# Side-chain replacements in a minibinder against a LytTR-type domain

The target was an HTH LytTR-type domain-containing protein from Paenibacillus, possibly a single domain of it, and the binder was a helical design of 68 residues.

Target sequence: MYVSVTRSVEGIGMESIHVDDILFLETSQSRILVHTKDGVYYVPNTLERWMRAFGSIGQQFEMVDRCSIANLNRVRRIDPVWCRLYFDDNPSEGAKPCNVARSHYRKVANKIEEIRKA

Starting binder: NDEERVRRIKEAFLRLVLEEDEEAKKERKVLLREVEAFLKNPNLKPKDRKYLEKMKKDLEELIEEDEQ

Folding the sequences together gives this model.
């Protein structure tokens, strides 16, 4: 499944990326950033709309912060000390972490364990 | 088959929910009718029915917002 994104905040440089390549989305300065291993892209709408849409198609995205949703299927390592999700097996080499609010951590960690058991 | 129809509907839904152009707004109504017709299939797997019901609700909300 593919998502239309842009390379700039102005909406220039339309591209299609695969949903499975998305690591996490976040709001920054009233924009939605889409994080992949290859870079950062921009999309319209709200995080709430995106999370509901992903849920309706069975993609395992979860609100991890008031400003972020993470693709739980892409999580490779969880850091309970710093409340971070890592999407790489070797996070010390250009790791792109997703911060998890402490209030959300247990719910998020439990859902990741459920996905791994399935 | 039903599995391919479910996959195609999911792909259309994701594109149409997240795109804001006027063509997408018109196509949301078409997709809603397709989802409603498919929900009448008594042989739908429970998980597919669950996802289609969520899609129906989301499309109905988007269409209402489009008409404001």

The binder lay against the target through its first and third helices. From helix 1, K10, F13, L14, V17 and L18 covered target M1, R49, W50, A53, S56 and I57, while E20 in the following loop hydrogen-bonded to target N45. From helix 3, Y51 and K54 rested near target S56 and G58, and D58, E61 and E65 formed salt bridges with target R49 or R52.

All structures and binding outcomes here came from prediction, and none was measured. Each variant was built on, and compared with, the best design up to that point, called the parent sequence.

## V17A and Y51N

Binder V17 had leaned on target R49, and binder Y51 on target G58. Shrinking both was predicted to boost binding, and this variant became the parent sequence. A17 kept no steady contact, while N51 settled against target S56. Binder L18 now reached target N45 and R49, and binder E20 paired with that arginine. The smaller side chains may have let the binder reseat, though neither replacement could be credited alone.

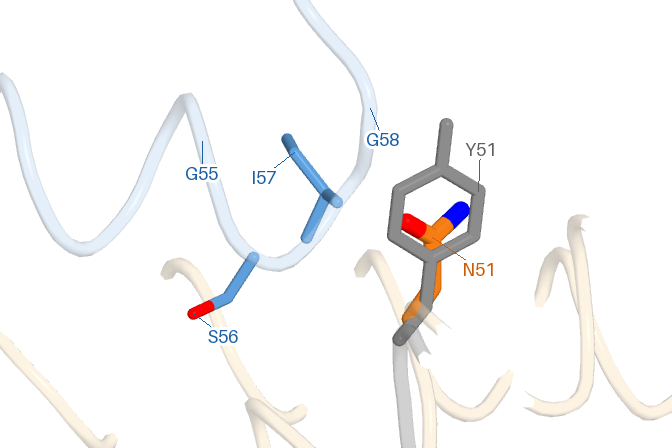
Binder Y51N near target G55, S56, I57 and G58, with the old side chain gray, the new one orange and target residues blue. These views use one predicted model apiece and draw its polar contacts as dashes; only those that persist from model to model count as bonds in the text.

## K57L

Binder K57 held its positive charge close to target R52. With leucine there, predicted binding was essentially unchanged, and the parent sequence stayed. L57 found no lasting partner, and the lysine's repulsion had apparently cost little.

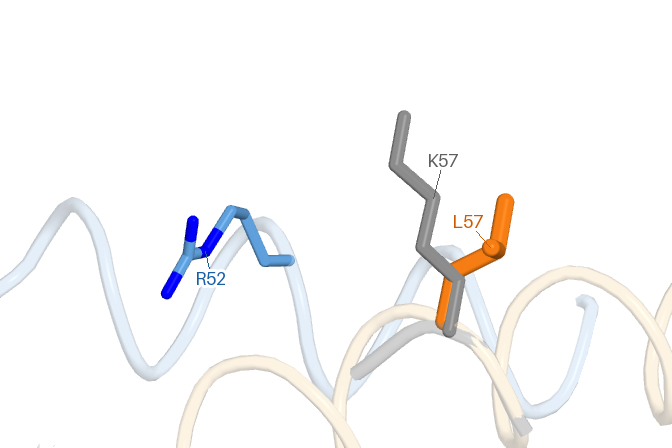
Binder K57L beside target R52.

## E11Y

Binder E11, in helix 1, lay against target M1. The calculation strongly disfavored tyrosine, and the variant was dropped. The binder could no longer be placed reliably, so there were no contacts to interpret; a bulky ring may have fitted poorly beside the target's N-terminus.

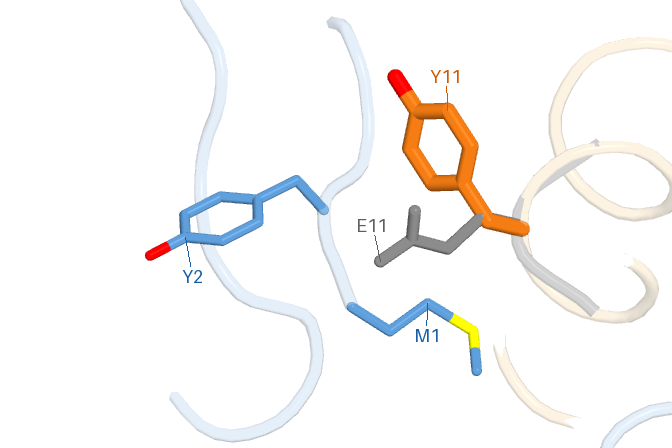
Binder E11Y with target M1 and Y2.

## M55S

Binder M55 extended from helix 3 over target S56 and I57. Serine was predicted to diminish binding sharply and was not kept. No trustworthy binding arrangement emerged. A short polar residue probably could not supply methionine's nonpolar bulk, whether for covering the target or supporting the binder's own helices.

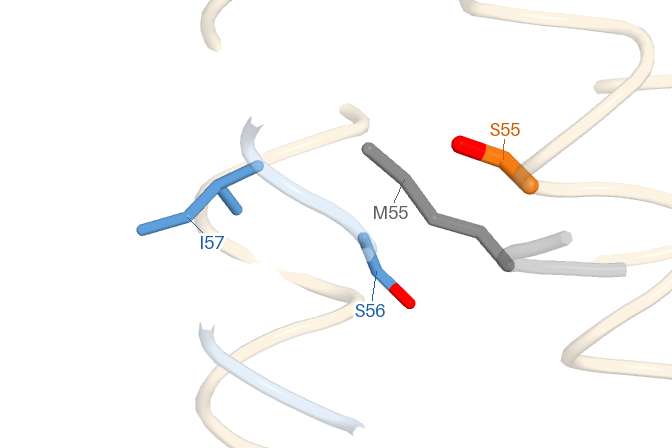
Binder M55S next to target S56 and I57.

## N51F and E61Y

Binder N51 touched target S56, and binder E61 formed a salt bridge with target R52. The calculation disfavored this pair of aromatic replacements, so the parent sequence remained. F51 met target I57, but Y61 only grazed target R52. Hydrogen bonds from binder K10 and E20 also disappeared. Lost polar contacts may have outweighed the new packing, with either replacement possibly responsible.

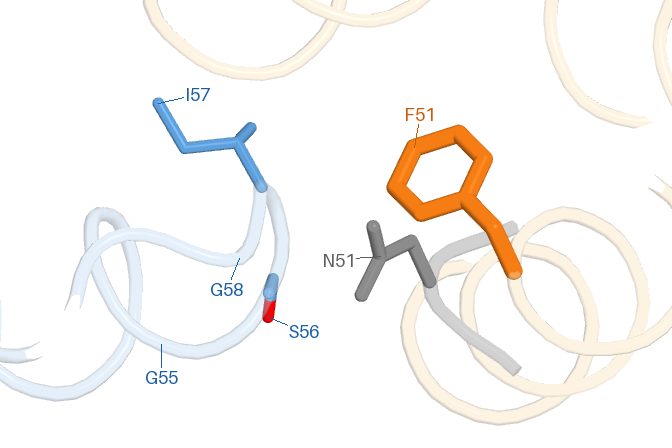
Binder N51F among target G55, S56, I57 and G58.

## L62N

Binder L62 made only glancing contact with target R49. Asparagine was predicted to diminish binding and was set aside. N62 brushed target R49 and R52, while binder L18 lost its hold on target N45 and R49. This distant effect suggested that the leucine helped position the binder's helices.

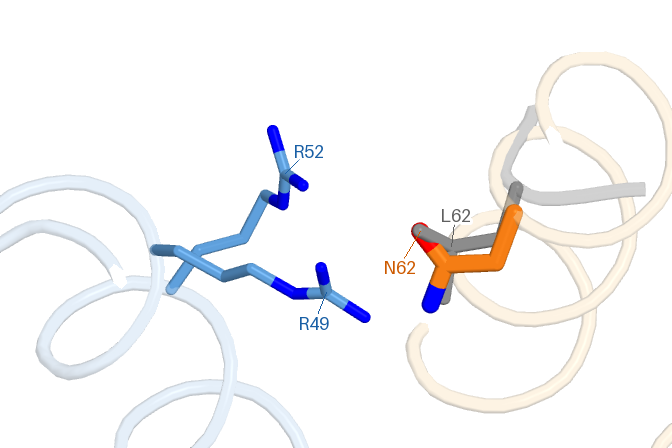
Binder L62N near target R49 and R52.

## K10E and E65I

Binder K10 lay across target M1 and I57 and hydrogen-bonded to the latter's backbone, while binder E65 paired with target R49. Together, the replacements were heavily disfavored by the calculation and were discarded. The model gave no dependable placement. Glutamate cannot donate lysine's hydrogen bond, and isoleucine cannot form a salt bridge, but this variant did not separate the two losses.

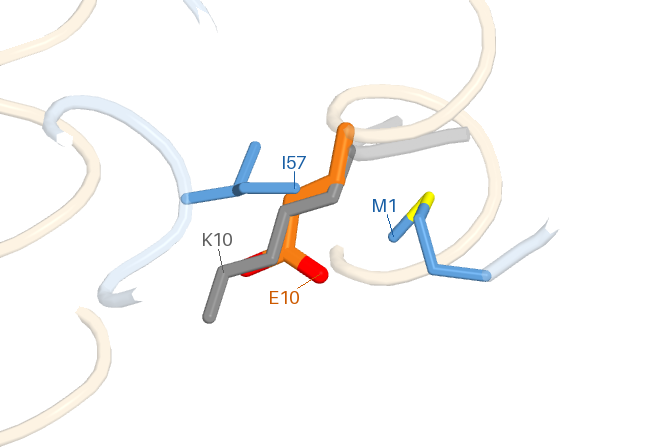
Binder K10E with target M1 and I57.

## K54R

Binder K54 rested on target S56. Arginine was predicted to boost binding and entered the parent sequence. R54 kept that contact, spread onto target G55 and hydrogen-bonded to its backbone. The longer reach and extra donors of arginine probably suited the exposed backbone at the end of this target helix.

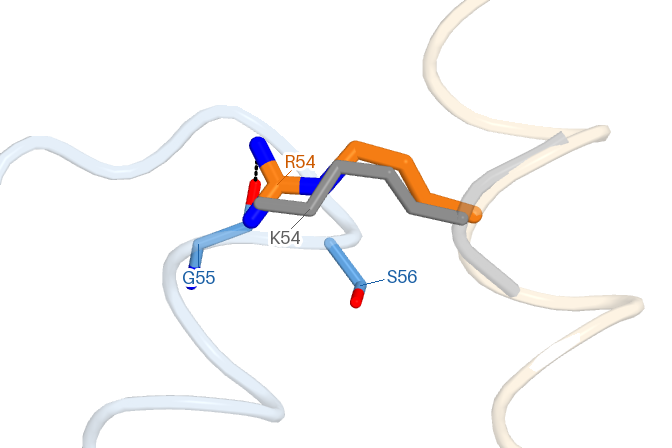
Binder K54R beside target G55 and S56.

## E65V

Binder E65 formed a salt bridge with target R49. The calculation showed no real preference between glutamate and valine, so E65 stayed. V65 had no persistent target contact. The backbone of binder A17 gained a hydrogen bond to target R49, while binder R28 came near that like charge. The salt bridge appeared dispensable, which made K10E the likelier, though unproven, culprit in the earlier pair.

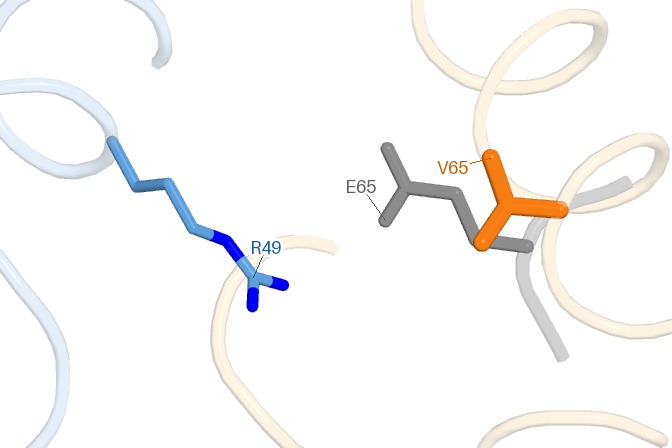
Binder E65V near target R49.

## E20K and E61S

Binder E20 hydrogen-bonded to target N45, and binder E61 paired with target R52. Replacing both acids was predicted to diminish binding greatly, and neither replacement was retained. K20 scarcely reached target N45, and S61 lost steady contact. Binder D58 also gave up its salt bridge, and binder N51 and M55 slipped off target I57. Removing negative charge opposite an arginine-bearing surface plausibly loosened the wider interface.

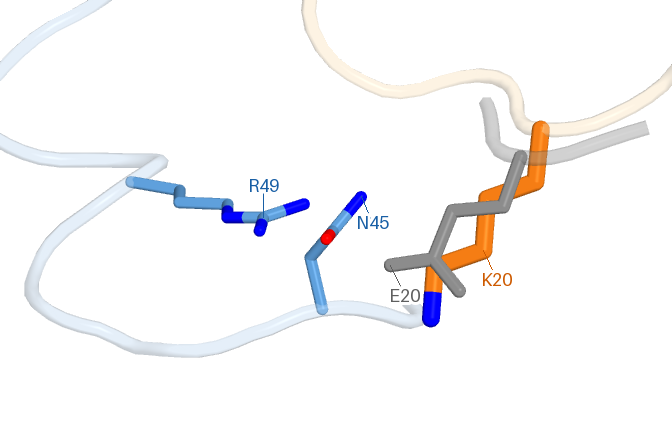
Binder E20K with target N45 and R49.

## E11L and E20D

Binder E11 contacted target M1, and binder E20 again started with its hydrogen bond to target N45. This combination was strongly disfavored by the calculation and went no further. L11 still touched target M1, while D20 traded the hydrogen bond for a salt bridge with target R49. Binder R28 approached that arginine, and binder N51 left target I57. These shifts did not clearly explain so large a decline or assign it to either replacement.

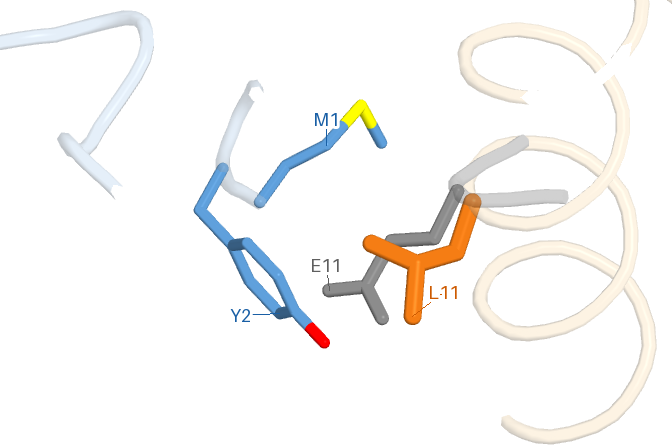
Binder E11L beside target M1 and Y2.

## E20K

Here only binder E20, the partner of target N45, was replaced. Lysine was predicted to diminish binding, so the glutamate stayed. K20 made no stable contact, probably because it could not accept the hydrogen bond and brought positive charge near target R49. The decline was smaller than with E61S included, suggesting that binder E61 also contributed.

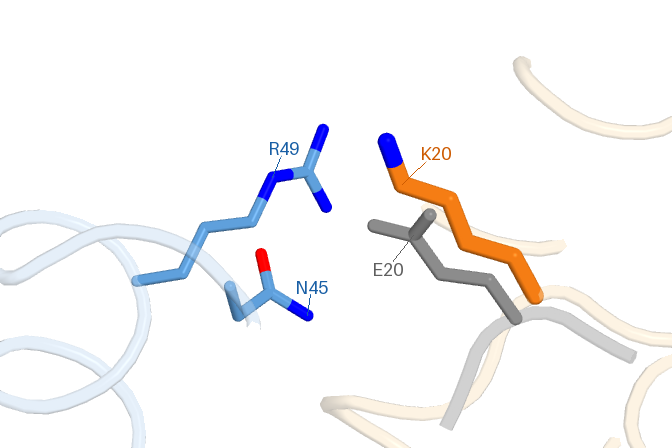
Binder E20K near target N45 and R49.

## L62D

Binder L62 still barely reached target R49. Aspartate was predicted to diminish binding severely and was rejected. Despite the nearby target arginines, no convincing complex formed in the model. Both polar replacements at this position were consistent with a need for nonpolar packing within the binder, where a charge would be especially costly.

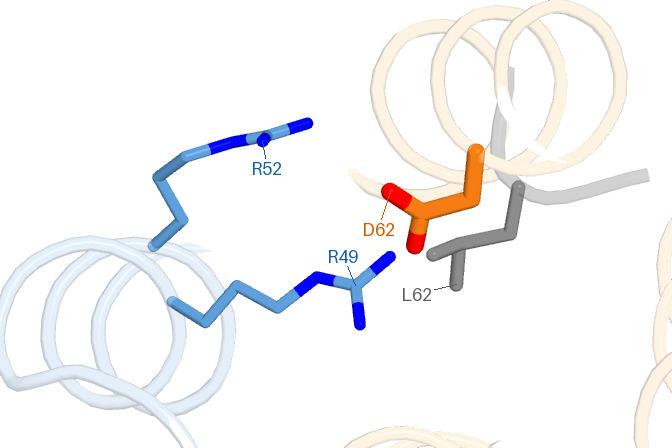
Binder L62D with target R49 and R52.

## E11Q

Binder E11 lay on target M1. The calculation favored glutamine, and this variant became the parent sequence. Q11 kept that contact, added packing on target Y2 and hydrogen-bonded to its backbone, although binder M55 lost touch with target I57. An amide can donate a hydrogen bond where a carboxylate cannot, which probably suited this target strand. The leucine and tyrosine tried earlier lacked that group.

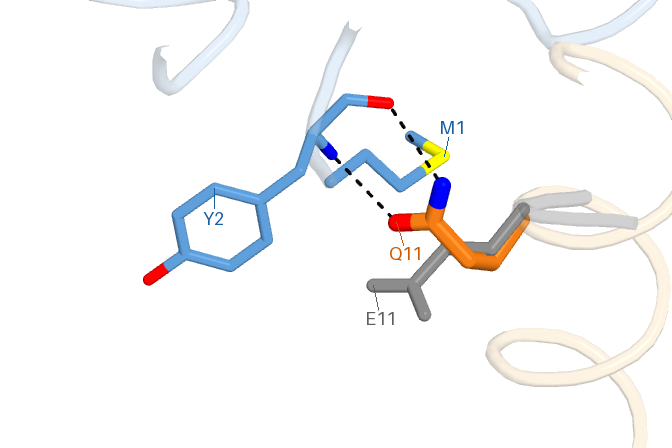
Binder E11Q alongside target M1 and Y2.

## F13R and R54E

Binder F13 covered target A53, S56 and I57, while binder R54 touched target G55 and S56 and hydrogen-bonded to the glycine's backbone. The two replacements were predicted to diminish binding, leaving the parent sequence in place. R13 reached the same residues as the phenylalanine, but E54 only skimmed target G55, and binder L18 left target N45 and R49. The lost hydrogen bond, a charge on a largely nonpolar patch, or both could have been responsible.

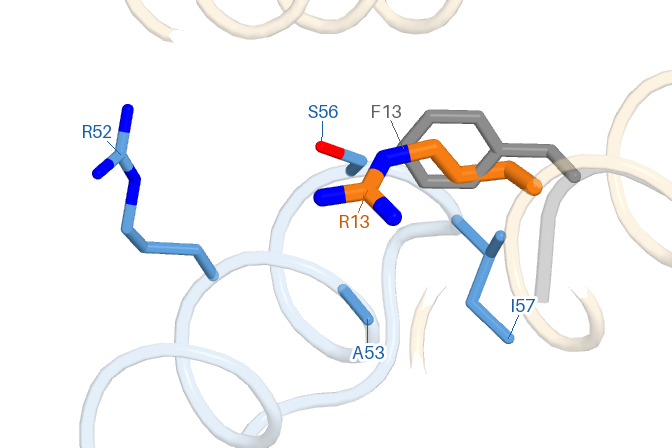
Binder F13R among target R52, A53, S56 and I57.

## E19Y and D58M

Binder E19, in the loop, had no consistent target contact. Binder D58 packed and formed a salt bridge with target R52 and hydrogen-bonded to target S56. The calculation favored the double replacement, and both were carried forward. Y19 lay against target S4, P44 and W50 and hydrogen-bonded to the S4 backbone. M58 stretched over target R49, R52 and A53, and binder M55 regained target I57. Broader packing probably outweighed the lost polar contacts, though the share of each replacement was unresolved.

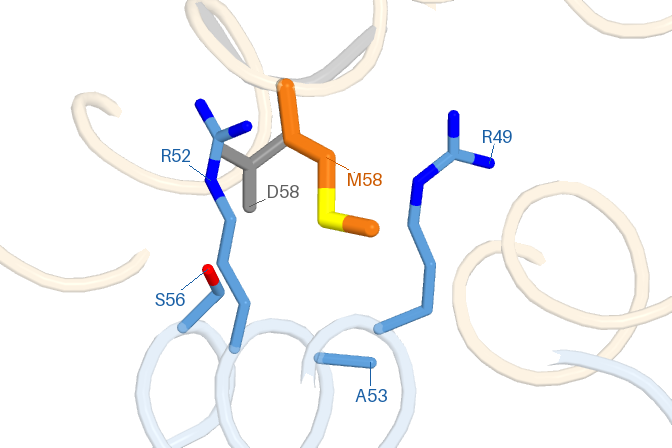
Binder D58M with target R49, R52, A53 and S56.

## A17I

Binder A17 lightly brushed target N45 and R49. Isoleucine left predicted binding about level and was not adopted. I17 packed against target R49 and hydrogen-bonded to it through the backbone, and binder L14 reached target A53, but binder E65 lost its salt bridge. The gains and the loss may have cancelled.

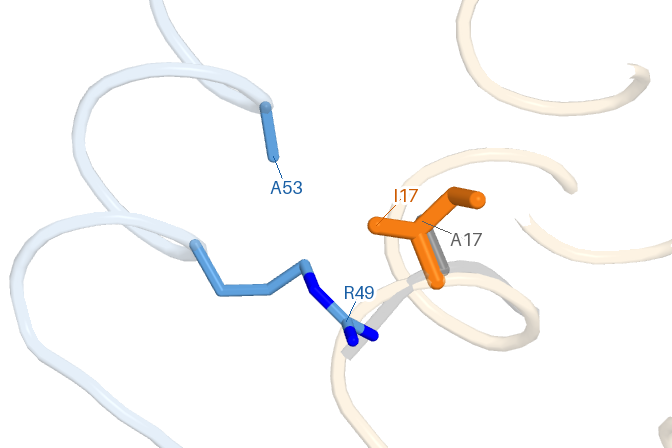
Binder A17I near target R49 and A53.

## The resulting design

The best design overall carried E11Q, V17A, E19Y, Y51N, K54R and D58M. The calculation favored it over the starting binder by a wide margin and modelled its interface with confidence.

Final binder: NDEERVRRIKQAFLRLALYEDEEAKKERKVLLREVEAFLKNPNLKPKDRKNLERMKKMLEELIEEDEQ

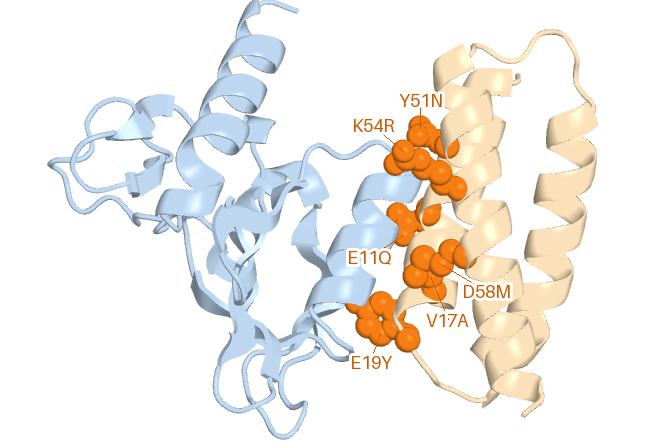
The whole final complex, with the target pale blue, the binder pale orange and side chains that differ from the start as orange spheres.

## What the predictions favored against this target

The predictions favored a nonpolar center. Binder F13, L14, L18, M55 and M58 covered target M1 and the helical surface from R49 to I57, including the hydrocarbon parts of its arginines. Binder Y19 extended this coverage to target P44 and W50, although it and M58 were only tested together.

Around that center, the calculation favored hydrogen-bonding side chains that could reach target backbone: binder K10 at target I57, Q11 at target Y2 and Y19 at target S4. Arginine was preferred to lysine at binder position 54, though only its packing on target S56 persisted in the final model. Asparagine at binder position 51 accompanied an improvement, without being tested alone.

Acidic residues mattered unevenly. Glutamate was favored over lysine at binder position 20, even though it was not among the final model's steady contacts, and binder E61 appeared useful opposite target R52. Binder positions 17, 57 and 65 tolerated the nonpolar replacements tried singly, without predicted gain.

The calculations argued against tyrosine at binder position 11, a small polar residue at 55, lysine at 20, and asparagine or aspartate at 62, despite that leucine's slight contact with the target. Charge reversals at binder positions 10 and 54, and arginine at 13, appeared only in disfavored pairs and remained suspect.